Interviewer: One aspartate catches the eye at this site: it sits on a strand of the target, close to two others, in a nucleotidyltransferase domain-containing protein from Salinibacter ruber. In this enzyme family, such acidic clusters typically hold the metal ions used in catalysis. The binder is a 67-residue minibinder.
Target sequence: MTVSATNRSKTPPDTSQFARRIIKRLRGIGVRKIILFGSQVWGEPHSDSDLDVLVVLGDSEDPRTSAEKAALYRRVSRPLRDLQREWPLDLLVHSEGMHRNFRARDSAFVRKVLDEGKVIYDASD
Starting binder sequence: MTPEEKKAIKKYDLKGLRKAMKKFYELPEQRFHYDQQIAFWKQEMKDNGFPDEEIEREAKKIEKDVS

The two are predicted to dock like this:
Amino acid sequence: MTVSATNRSKTPPDTSQFARRIIKRLRGIGVRKIILFGSQVWGEPHSDSDLDVLVVLGDSEDPRTSAEKAALYRRVSRPLRDLQREWPLDLLVHSEGMHRNFRARDSAFVRKVLDEGKVIYDASD
Amino acid sequence: MTPEEKKAIKKYDLKGLRKAMKKFYELPEQRFHYDQQIAFWKQEMKDNGFPDEEIEREAKKIEKDVS
């Protein structure tokens, strides 16, 4: 049993404790927002899957090529490498333009992520 | 890089590529998200010294298995 630094929860490492580590590792790379979503956040039965993490980067151009898409993803995945060994992450990485397009989609998935996802970091707040 | 290290790196990169490609086919509404992960793993293989032809051959093998 490990006691978290905040002692906010007496439970073993959970999404809240892990979320603080994610935020810390992403300092300085221009993150605008981080949203946790998916089965681990929405409490789906029998889930032992990856933690789904959406990261929005505030100072990035929209990628146009495969190499640019990879670079955008790497900017987030690289600082999180060690954490992904402890709890595998399913990372989604957005530029600001990609996130605007995502928010504009008329889909149940998008609405659930935005309405029921756990915003763990927001630079505007 | 030793042959053993190169083999381990290839195995690791292909595991990531396979996982992303599996999600791409399982979750059609999120394909543009998993396209990003696929691009990342292919680029990691390029950066690790694997030729494009080898990467595409491996991707095709994975596609046959997961699609």
How does the starting design meet that aspartate?

Designer: The aspartate is the target's Asp90, with Asp50 and Asp52 nearby. The binder's second helix does most of the work: its Tyr34 and Gln37 both hydrogen-bond to Asp90, while Phe40 lies further along, against the target's Ala70, Tyr73 and Arg74. Nothing here is measured: a structure prediction model supplies the poses, and its view of the interface supplies every outcome.

Interviewer: I'm working through a panel of candidates, starting with that phenylalanine on helix 2. Does Phe40Trp make the binder stick better to the target?

Designer: No, it makes predicted binding much worse, so the starting design remains the running best. Oddly, Trp40 touches the same three target residues as Phe40: Ala70, Tyr73 and Arg74. The contact list doesn't explain the drop. Tryptophan is larger, so my inference is that the space suits a smaller ring.

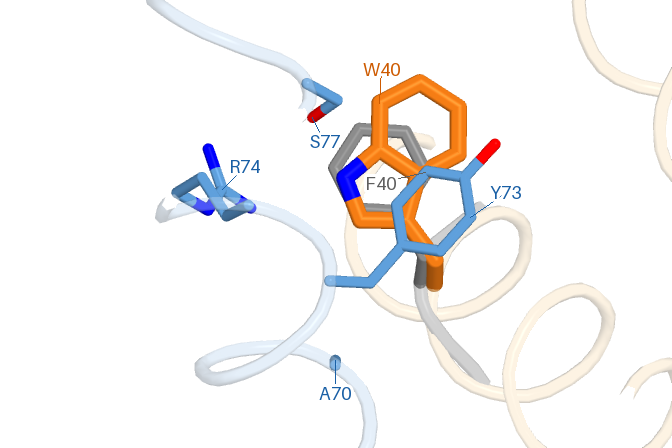
Phe40Trp in close-up, with the old side chain in gray, the new one in orange and the target's Ala70, Tyr73, Arg74 and Ser77 in blue. In every panel, a dashed line is a polar contact in that particular model; only those that persist from model to model count as bonds in the text.

Interviewer: Next is the loop between the binder's helices, where Gln30 rests on the target's Phe109. Does Gln30Arg help or hurt?

Designer: Neither, by the prediction; the running best stays as it is. Arg30 keeps the contact with Phe109 and adds a salt bridge to the target's Asp52. The binder's Lys19 and Lys23 are close to the same acidic patch, so one more positive charge there may simply be redundant.

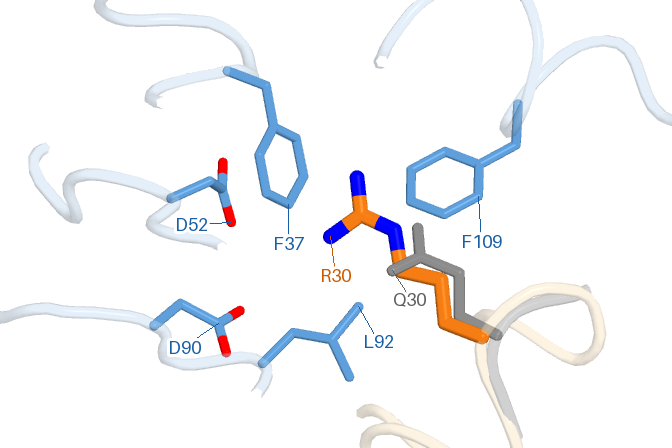
Gln30Arg in close-up, with the target's Phe37, Asp52, Asp90, Leu92 and Phe109.

Interviewer: Now the tyrosine that meets Asp90. Describe how the Tyr34Ile variant binds the target compared with the running best.

Designer: It is predicted to bind far more weakly, and the mutation is dropped. Tyr34 both hydrogen-bonds to Asp90 and lies against it; Ile34 has no lasting contact with the target. Isoleucine's side chain can't hydrogen-bond, which probably matters beside a charged aspartate. The binder's Lys23 reaches Asp90 in this model, but that doesn't make up the loss.

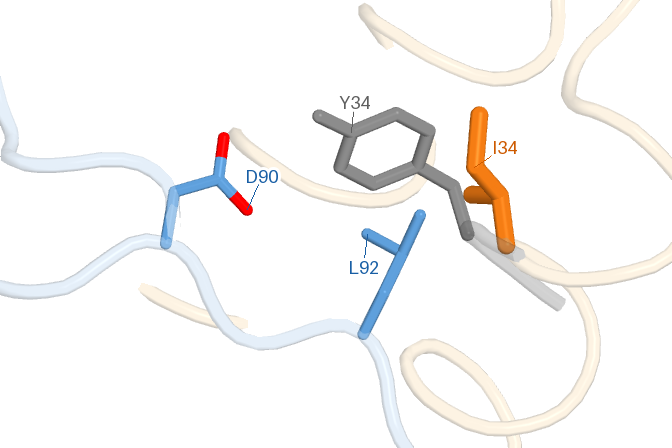
Tyr34Ile in close-up, with the target's Asp90 and Leu92.

Interviewer: I'm planning to introduce Ala39His, on the same helix. What happens to binding?

Designer: Predicted binding stays about where it was, so Ala39 is kept. The alanine only grazes the target's Ser66, Lys69 and Ala70. His39 hydrogen-bonds to Ser66 and rests on Ser66 and Lys69. Those extra contacts bring no visible gain, perhaps because this is a polar surface where one more hydrogen bond counts for little.

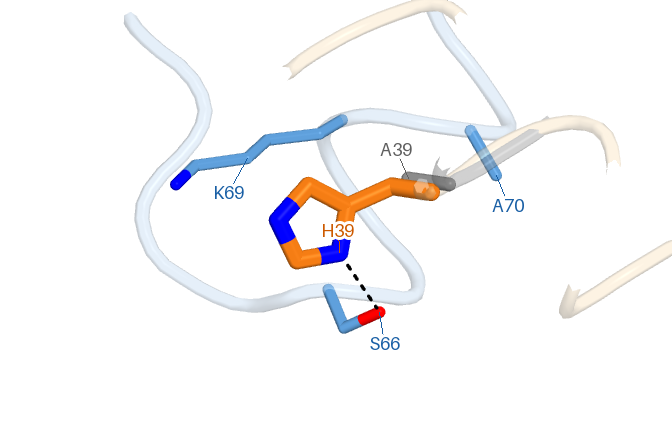
Ala39His in close-up, with the target's Ser66, Lys69 and Ala70.

Interviewer: On helix 1, Lys19 forms a salt bridge with the target's Asp50. Say what Lys19Glu does to the interaction with the target.

Designer: Nothing notable; the interaction is predicted to hold, and the running best is unchanged. Glu19 has the same charge as Asp50, so the salt bridge goes and no steady contact replaces it. The likely reading is that this bridge adds little to the predicted interface.

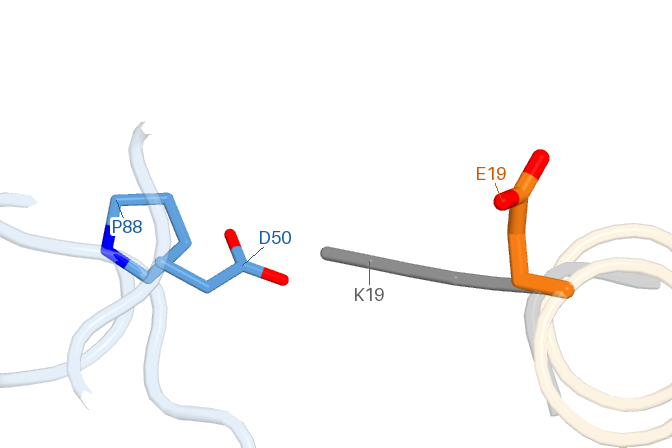
Lys19Glu in close-up, with the target's Asp50 and Pro88.

Interviewer: Back to the loop: Glu29 sits at the edge, just within reach of the target's Phe109. Does Glu29Lys make the binder stick better?

Designer: No, it makes predicted binding much worse, and Glu29 stays. Lys29 has the same marginal contact with Phe109 as the glutamate. Nearby, the binder's Phe32 now touches Phe109, and His33 gives up the target's Phe102 for a hydrogen bond to Asp90. None of this clearly accounts for so large a fall, so I leave the cause open.

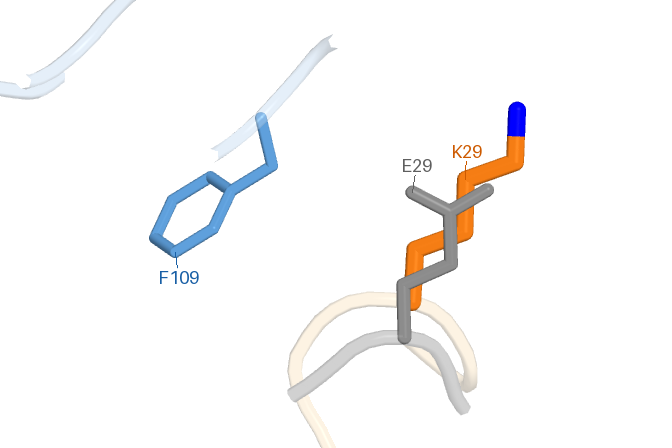
Glu29Lys in close-up, with the target's Phe109.

Interviewer: Position 40 comes up again, this time with a charge. Does Phe40Lys help or hurt?

Designer: It hurts, and by a wide margin in the prediction; Phe40 remains. The model finds no reliable placement for this candidate, so there are no new contacts to read. Lysine gives up the ring that meets Ala70 and Tyr73, and puts a positive charge near the target's Arg74, which is a plausible reason for the loss.

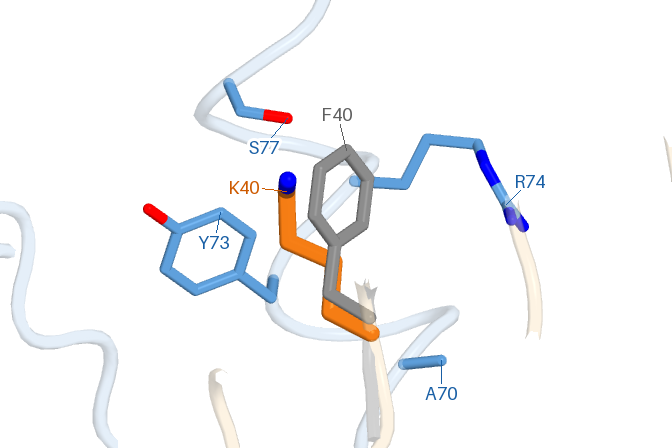
Phe40Lys laid onto the earlier design's pose, with the target's Ala70, Tyr73, Arg74 and Ser77.

Interviewer: His33 is near the start of helix 2, against the target's Leu92 and Phe102. Describe how the His33Phe variant binds compared with the running best.

Designer: It is predicted to bind much more weakly, so the histidine stays. Yet Phe33 touches more of the target: Phe37 and Phe109 as well as Leu92 and Phe102. More greasy contact evidently isn't enough. With Asp90 and Asp52 so near, the loss of a polar side chain may be what costs it.

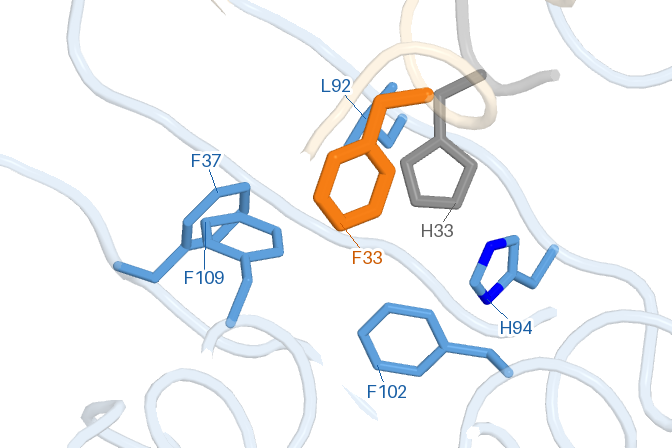
His33Phe in close-up, with the target's Phe37, Leu92, His94, Phe102 and Phe109.

Interviewer: Its neighbour Phe32 lies on the target's Arg105. I'm planning to introduce Phe32Trp. What happens to binding?

Designer: Predicted binding stays put, and the running best keeps Phe32. Trp32 still covers Arg105 and also reaches Met98 and Phe102, while the binder's Gln36 loses its packing against Val93. The bigger ring gains surface in one place as some is lost in another, which may be why the two come out level.

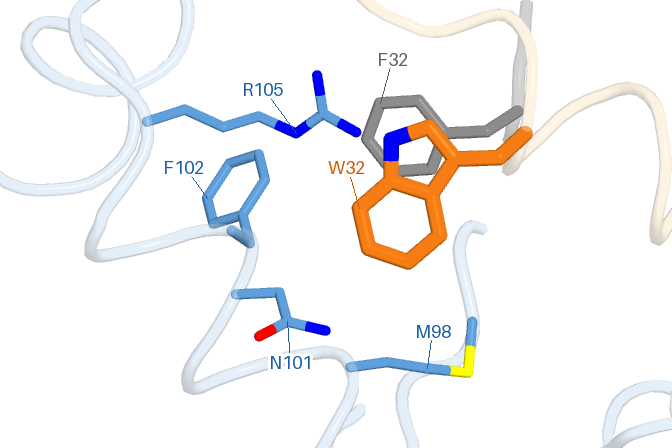
Phe32Trp in close-up, with the target's Met98, Asn101, Phe102 and Arg105.

Interviewer: Same position, but polar. Say what Phe32Gln does to the interaction with the target.

Designer: It tightens the interaction, by the prediction, and this candidate becomes the running best. Where Phe32 lay against Arg105, Gln32 hydrogen-bonds to it. A polar side chain probably suits a charged arginine better than a ring does. The binder's Asp35 also pairs with the target's Lys69 here, but it does so in several candidates that fail to improve, so I give that little weight.

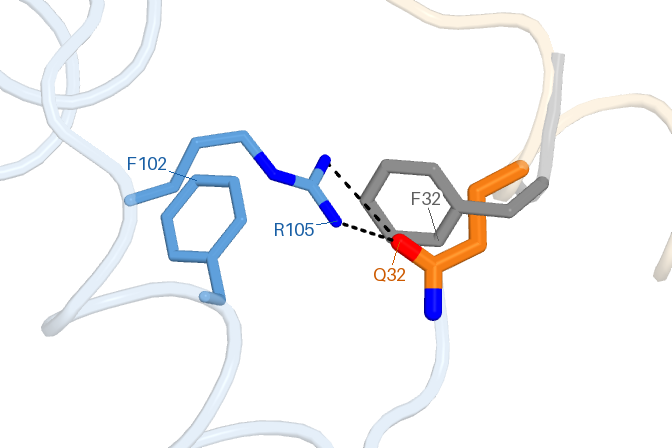
Phe32Gln in close-up, with the target's Phe102 and Arg105.

Interviewer: With Gln32 in place, I turn to helix 1. Does Met21Leu make the binder stick better to the target?

Designer: No, predicted binding stays roughly where it was, and Met21 is kept. Neither methionine nor leucine has a steady contact with the target. Swapping one hydrophobic side chain for another away from the interface gives little reason to expect a change.

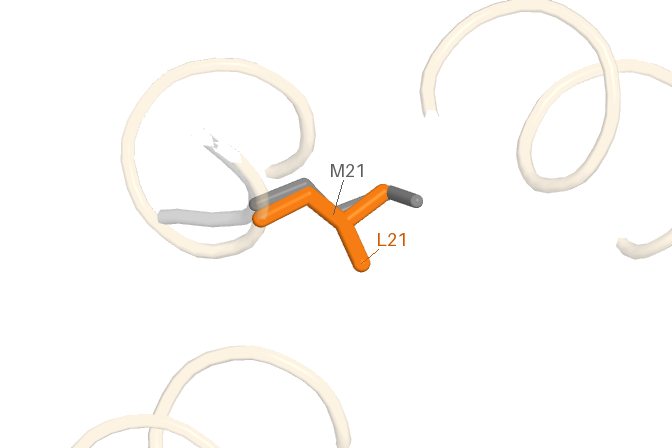
Met21Leu in close-up, with no target residue near enough to be drawn.

Interviewer: Gln36, in the middle of the binding helix, touches the target's Tyr73 and Val93, and its side chain hydrogen-bonds to Val93's backbone. Does Gln36Met help or hurt?

Designer: It helps, according to the prediction, and it joins Phe32Gln in the running best. Met36 gives up that hydrogen bond but keeps Tyr73 and Val93 and adds Lys69, Leu72 and Met98. Most of those neighbours are hydrophobic, so a flexible, greasy side chain likely fits them better than an amide.

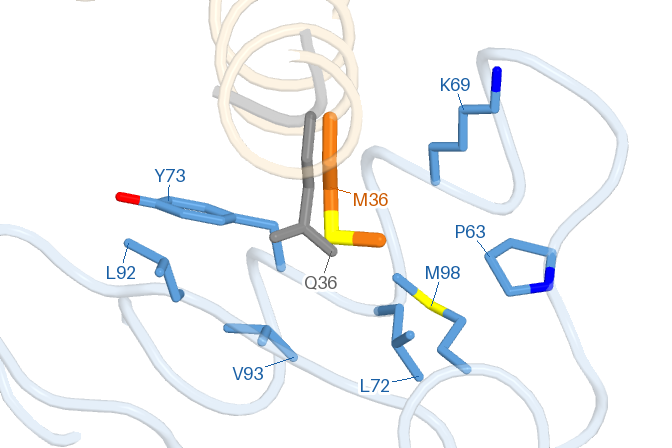
Gln36Met in close-up, with the target's Pro63, Lys69, Leu72, Tyr73, Leu92, Val93 and Met98.

Interviewer: His33 again. In the running best it touches Leu92 and Phe102 and hydrogen-bonds to the target's His94. Describe how the His33Arg variant compares.

Designer: It is predicted to bind more tightly, and it becomes the running best, carrying Phe32Gln and Gln36Met with it. Arg33 forms salt bridges with Asp52 and Asp90, and its side chain hydrogen-bonds to Asp90's backbone. It also rests on Phe37 and Leu92. A positive charge between two aspartates is the probable gain, and it fits the poor showing of phenylalanine here.

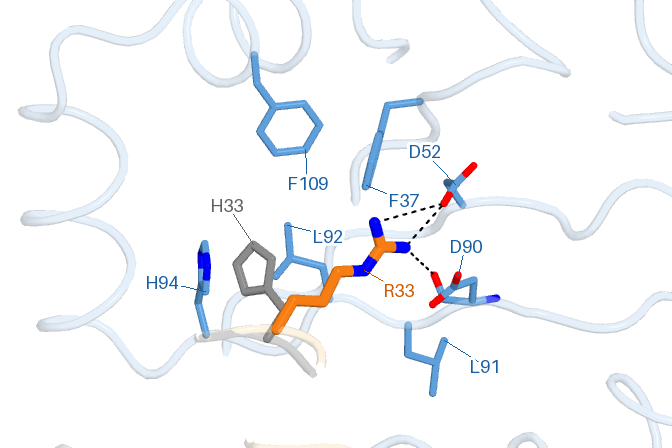
His33Arg in close-up, with the target's Phe37, Asp52, Asp90, Leu91, Leu92, His94 and Phe109.

Interviewer: I'm planning to introduce Ala8Lys, early in helix 1. What happens to binding?

Designer: Predicted binding holds steady, so Ala8 remains. Neither alanine nor lysine has a steady contact with the target. The position seems too remote for the added charge to matter.

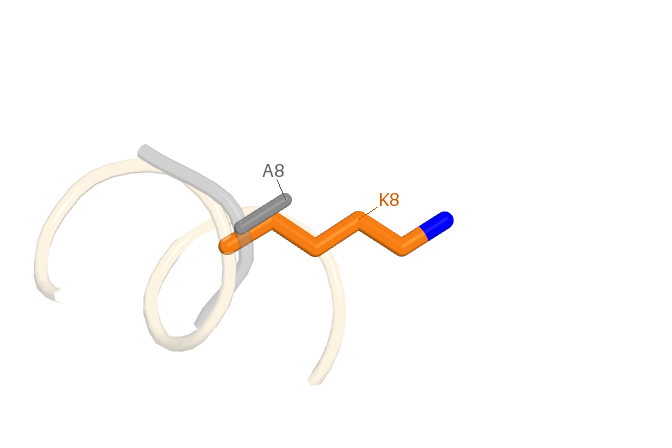
Ala8Lys in close-up, with no target residue near enough to be drawn.

Interviewer: Tyr34 returns, now beside Arg33. Say what Tyr34Met does to the interaction with the target.

Designer: It loosens it severely, in the prediction, and the tyrosine stays. The model gives no dependable pose, so the new contacts can't be read. Methionine is long enough to fill space but can't make tyrosine's hydrogen bond to Asp90, which agrees with the isoleucine result.

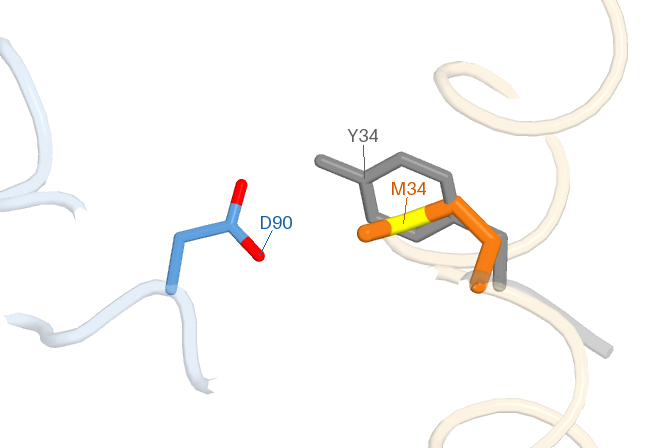
Tyr34Met in close-up, with the target's Asp90.

Interviewer: Then a side chain that can pair with Asp90. Does Tyr34Arg make the binder stick better?

Designer: No, it makes predicted binding much worse, and the running best stands. Again the pose is unreliable. Opposite charge alone evidently doesn't replace tyrosine; Arg33 already pairs with Asp90, and a second arginine beside it may be crowded or repelled.

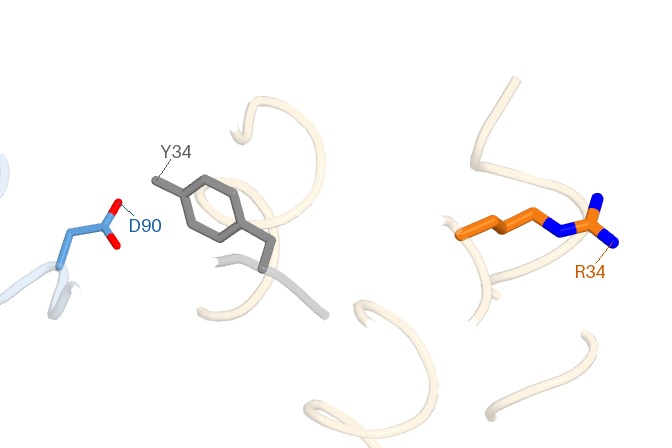
Tyr34Arg laid onto the earlier design's pose, with the target's Asp90.

Interviewer: Towards the end of helix 2, Glu44 and Asp47 both form salt bridges with the target's Arg74. Does Glu44Arg help or hurt?

Designer: Neither, as predicted; Glu44 is kept. Arg44 has no steady contact, as expected for two like charges, and Asp47's bridge disappears too. Losing both without a visible penalty suggests these bridges contribute little to the prediction.

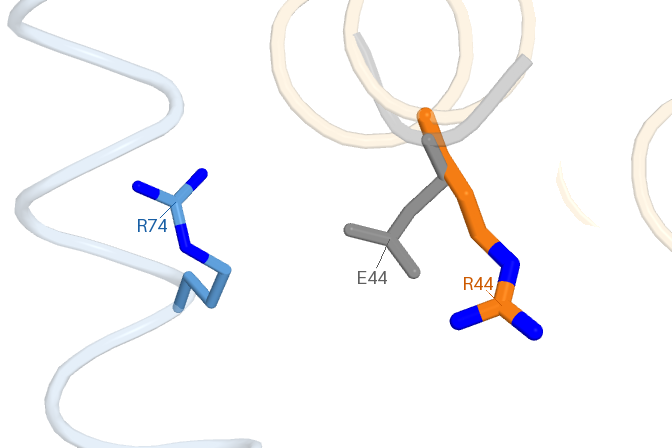
Glu44Arg in close-up, with the target's Arg74.

Interviewer: So which candidate finishes as the best?

Designer: The one carrying Phe32Gln/His33Arg/Gln36Met. It is predicted to be far better than the starting design, with a confidently modelled interface, though whether it really binds is unknown.
Final binder sequence: MTPEEKKAIKKYDLKGLRKAMKKFYELPEQRQRYDMQIAFWKQEMKDNGFPDEEIEREAKKIEKDVS

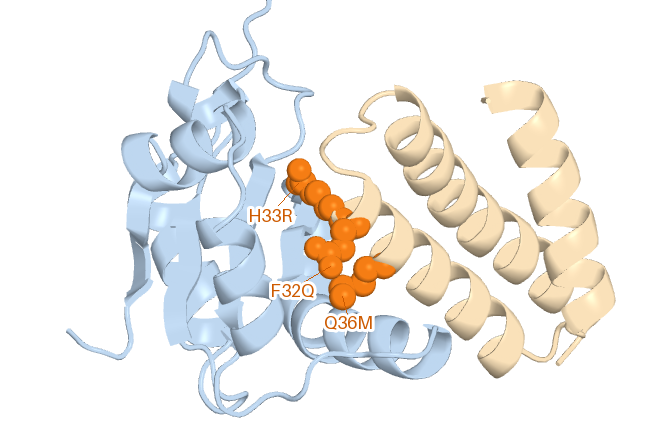
The whole final complex, with the target in pale blue, the binder in pale orange and the side chains that differ from the start as orange spheres.

Interviewer: What does this target want from a binder?

Designer: The predictions favor a helix that answers the acidic patch with the right polar groups and meets the neighbouring hydrophobic surface with well-sized ones. At position 34 they favor tyrosine, against Asp90: isoleucine, methionine and arginine all fall far behind, so neither grease nor charge alone suffices. At 33 they favor arginine, reaching Asp52 and Asp90, and disfavor phenylalanine despite its many contacts. At 36, methionine suits the surface around Leu72, Tyr73, Val93 and Met98 better than glutamine. At 40, keep phenylalanine; tryptophan and lysine both cost a great deal.

At 32, glutamine beats phenylalanine, while tryptophan only matches it. The hydrogen bond to Arg105 is a tentative reason, since the final model shows Gln32 against Met98 instead. Gln37, which bonds to Asp90 and to Leu91's backbone, looks worth keeping, but no mutation tests it.

Avoid lysine at 29, even though the contacts don't say why. Positions 8, 19, 21, 30, 39 and 44 tolerate the single changes tried, so they look like places to adjust other properties. The broader caution is that counting contacts misleads here: extra ones at 30, 32 and 39 bring no predicted gain, and lost salt bridges at 19 and 44 bring no predicted penalty.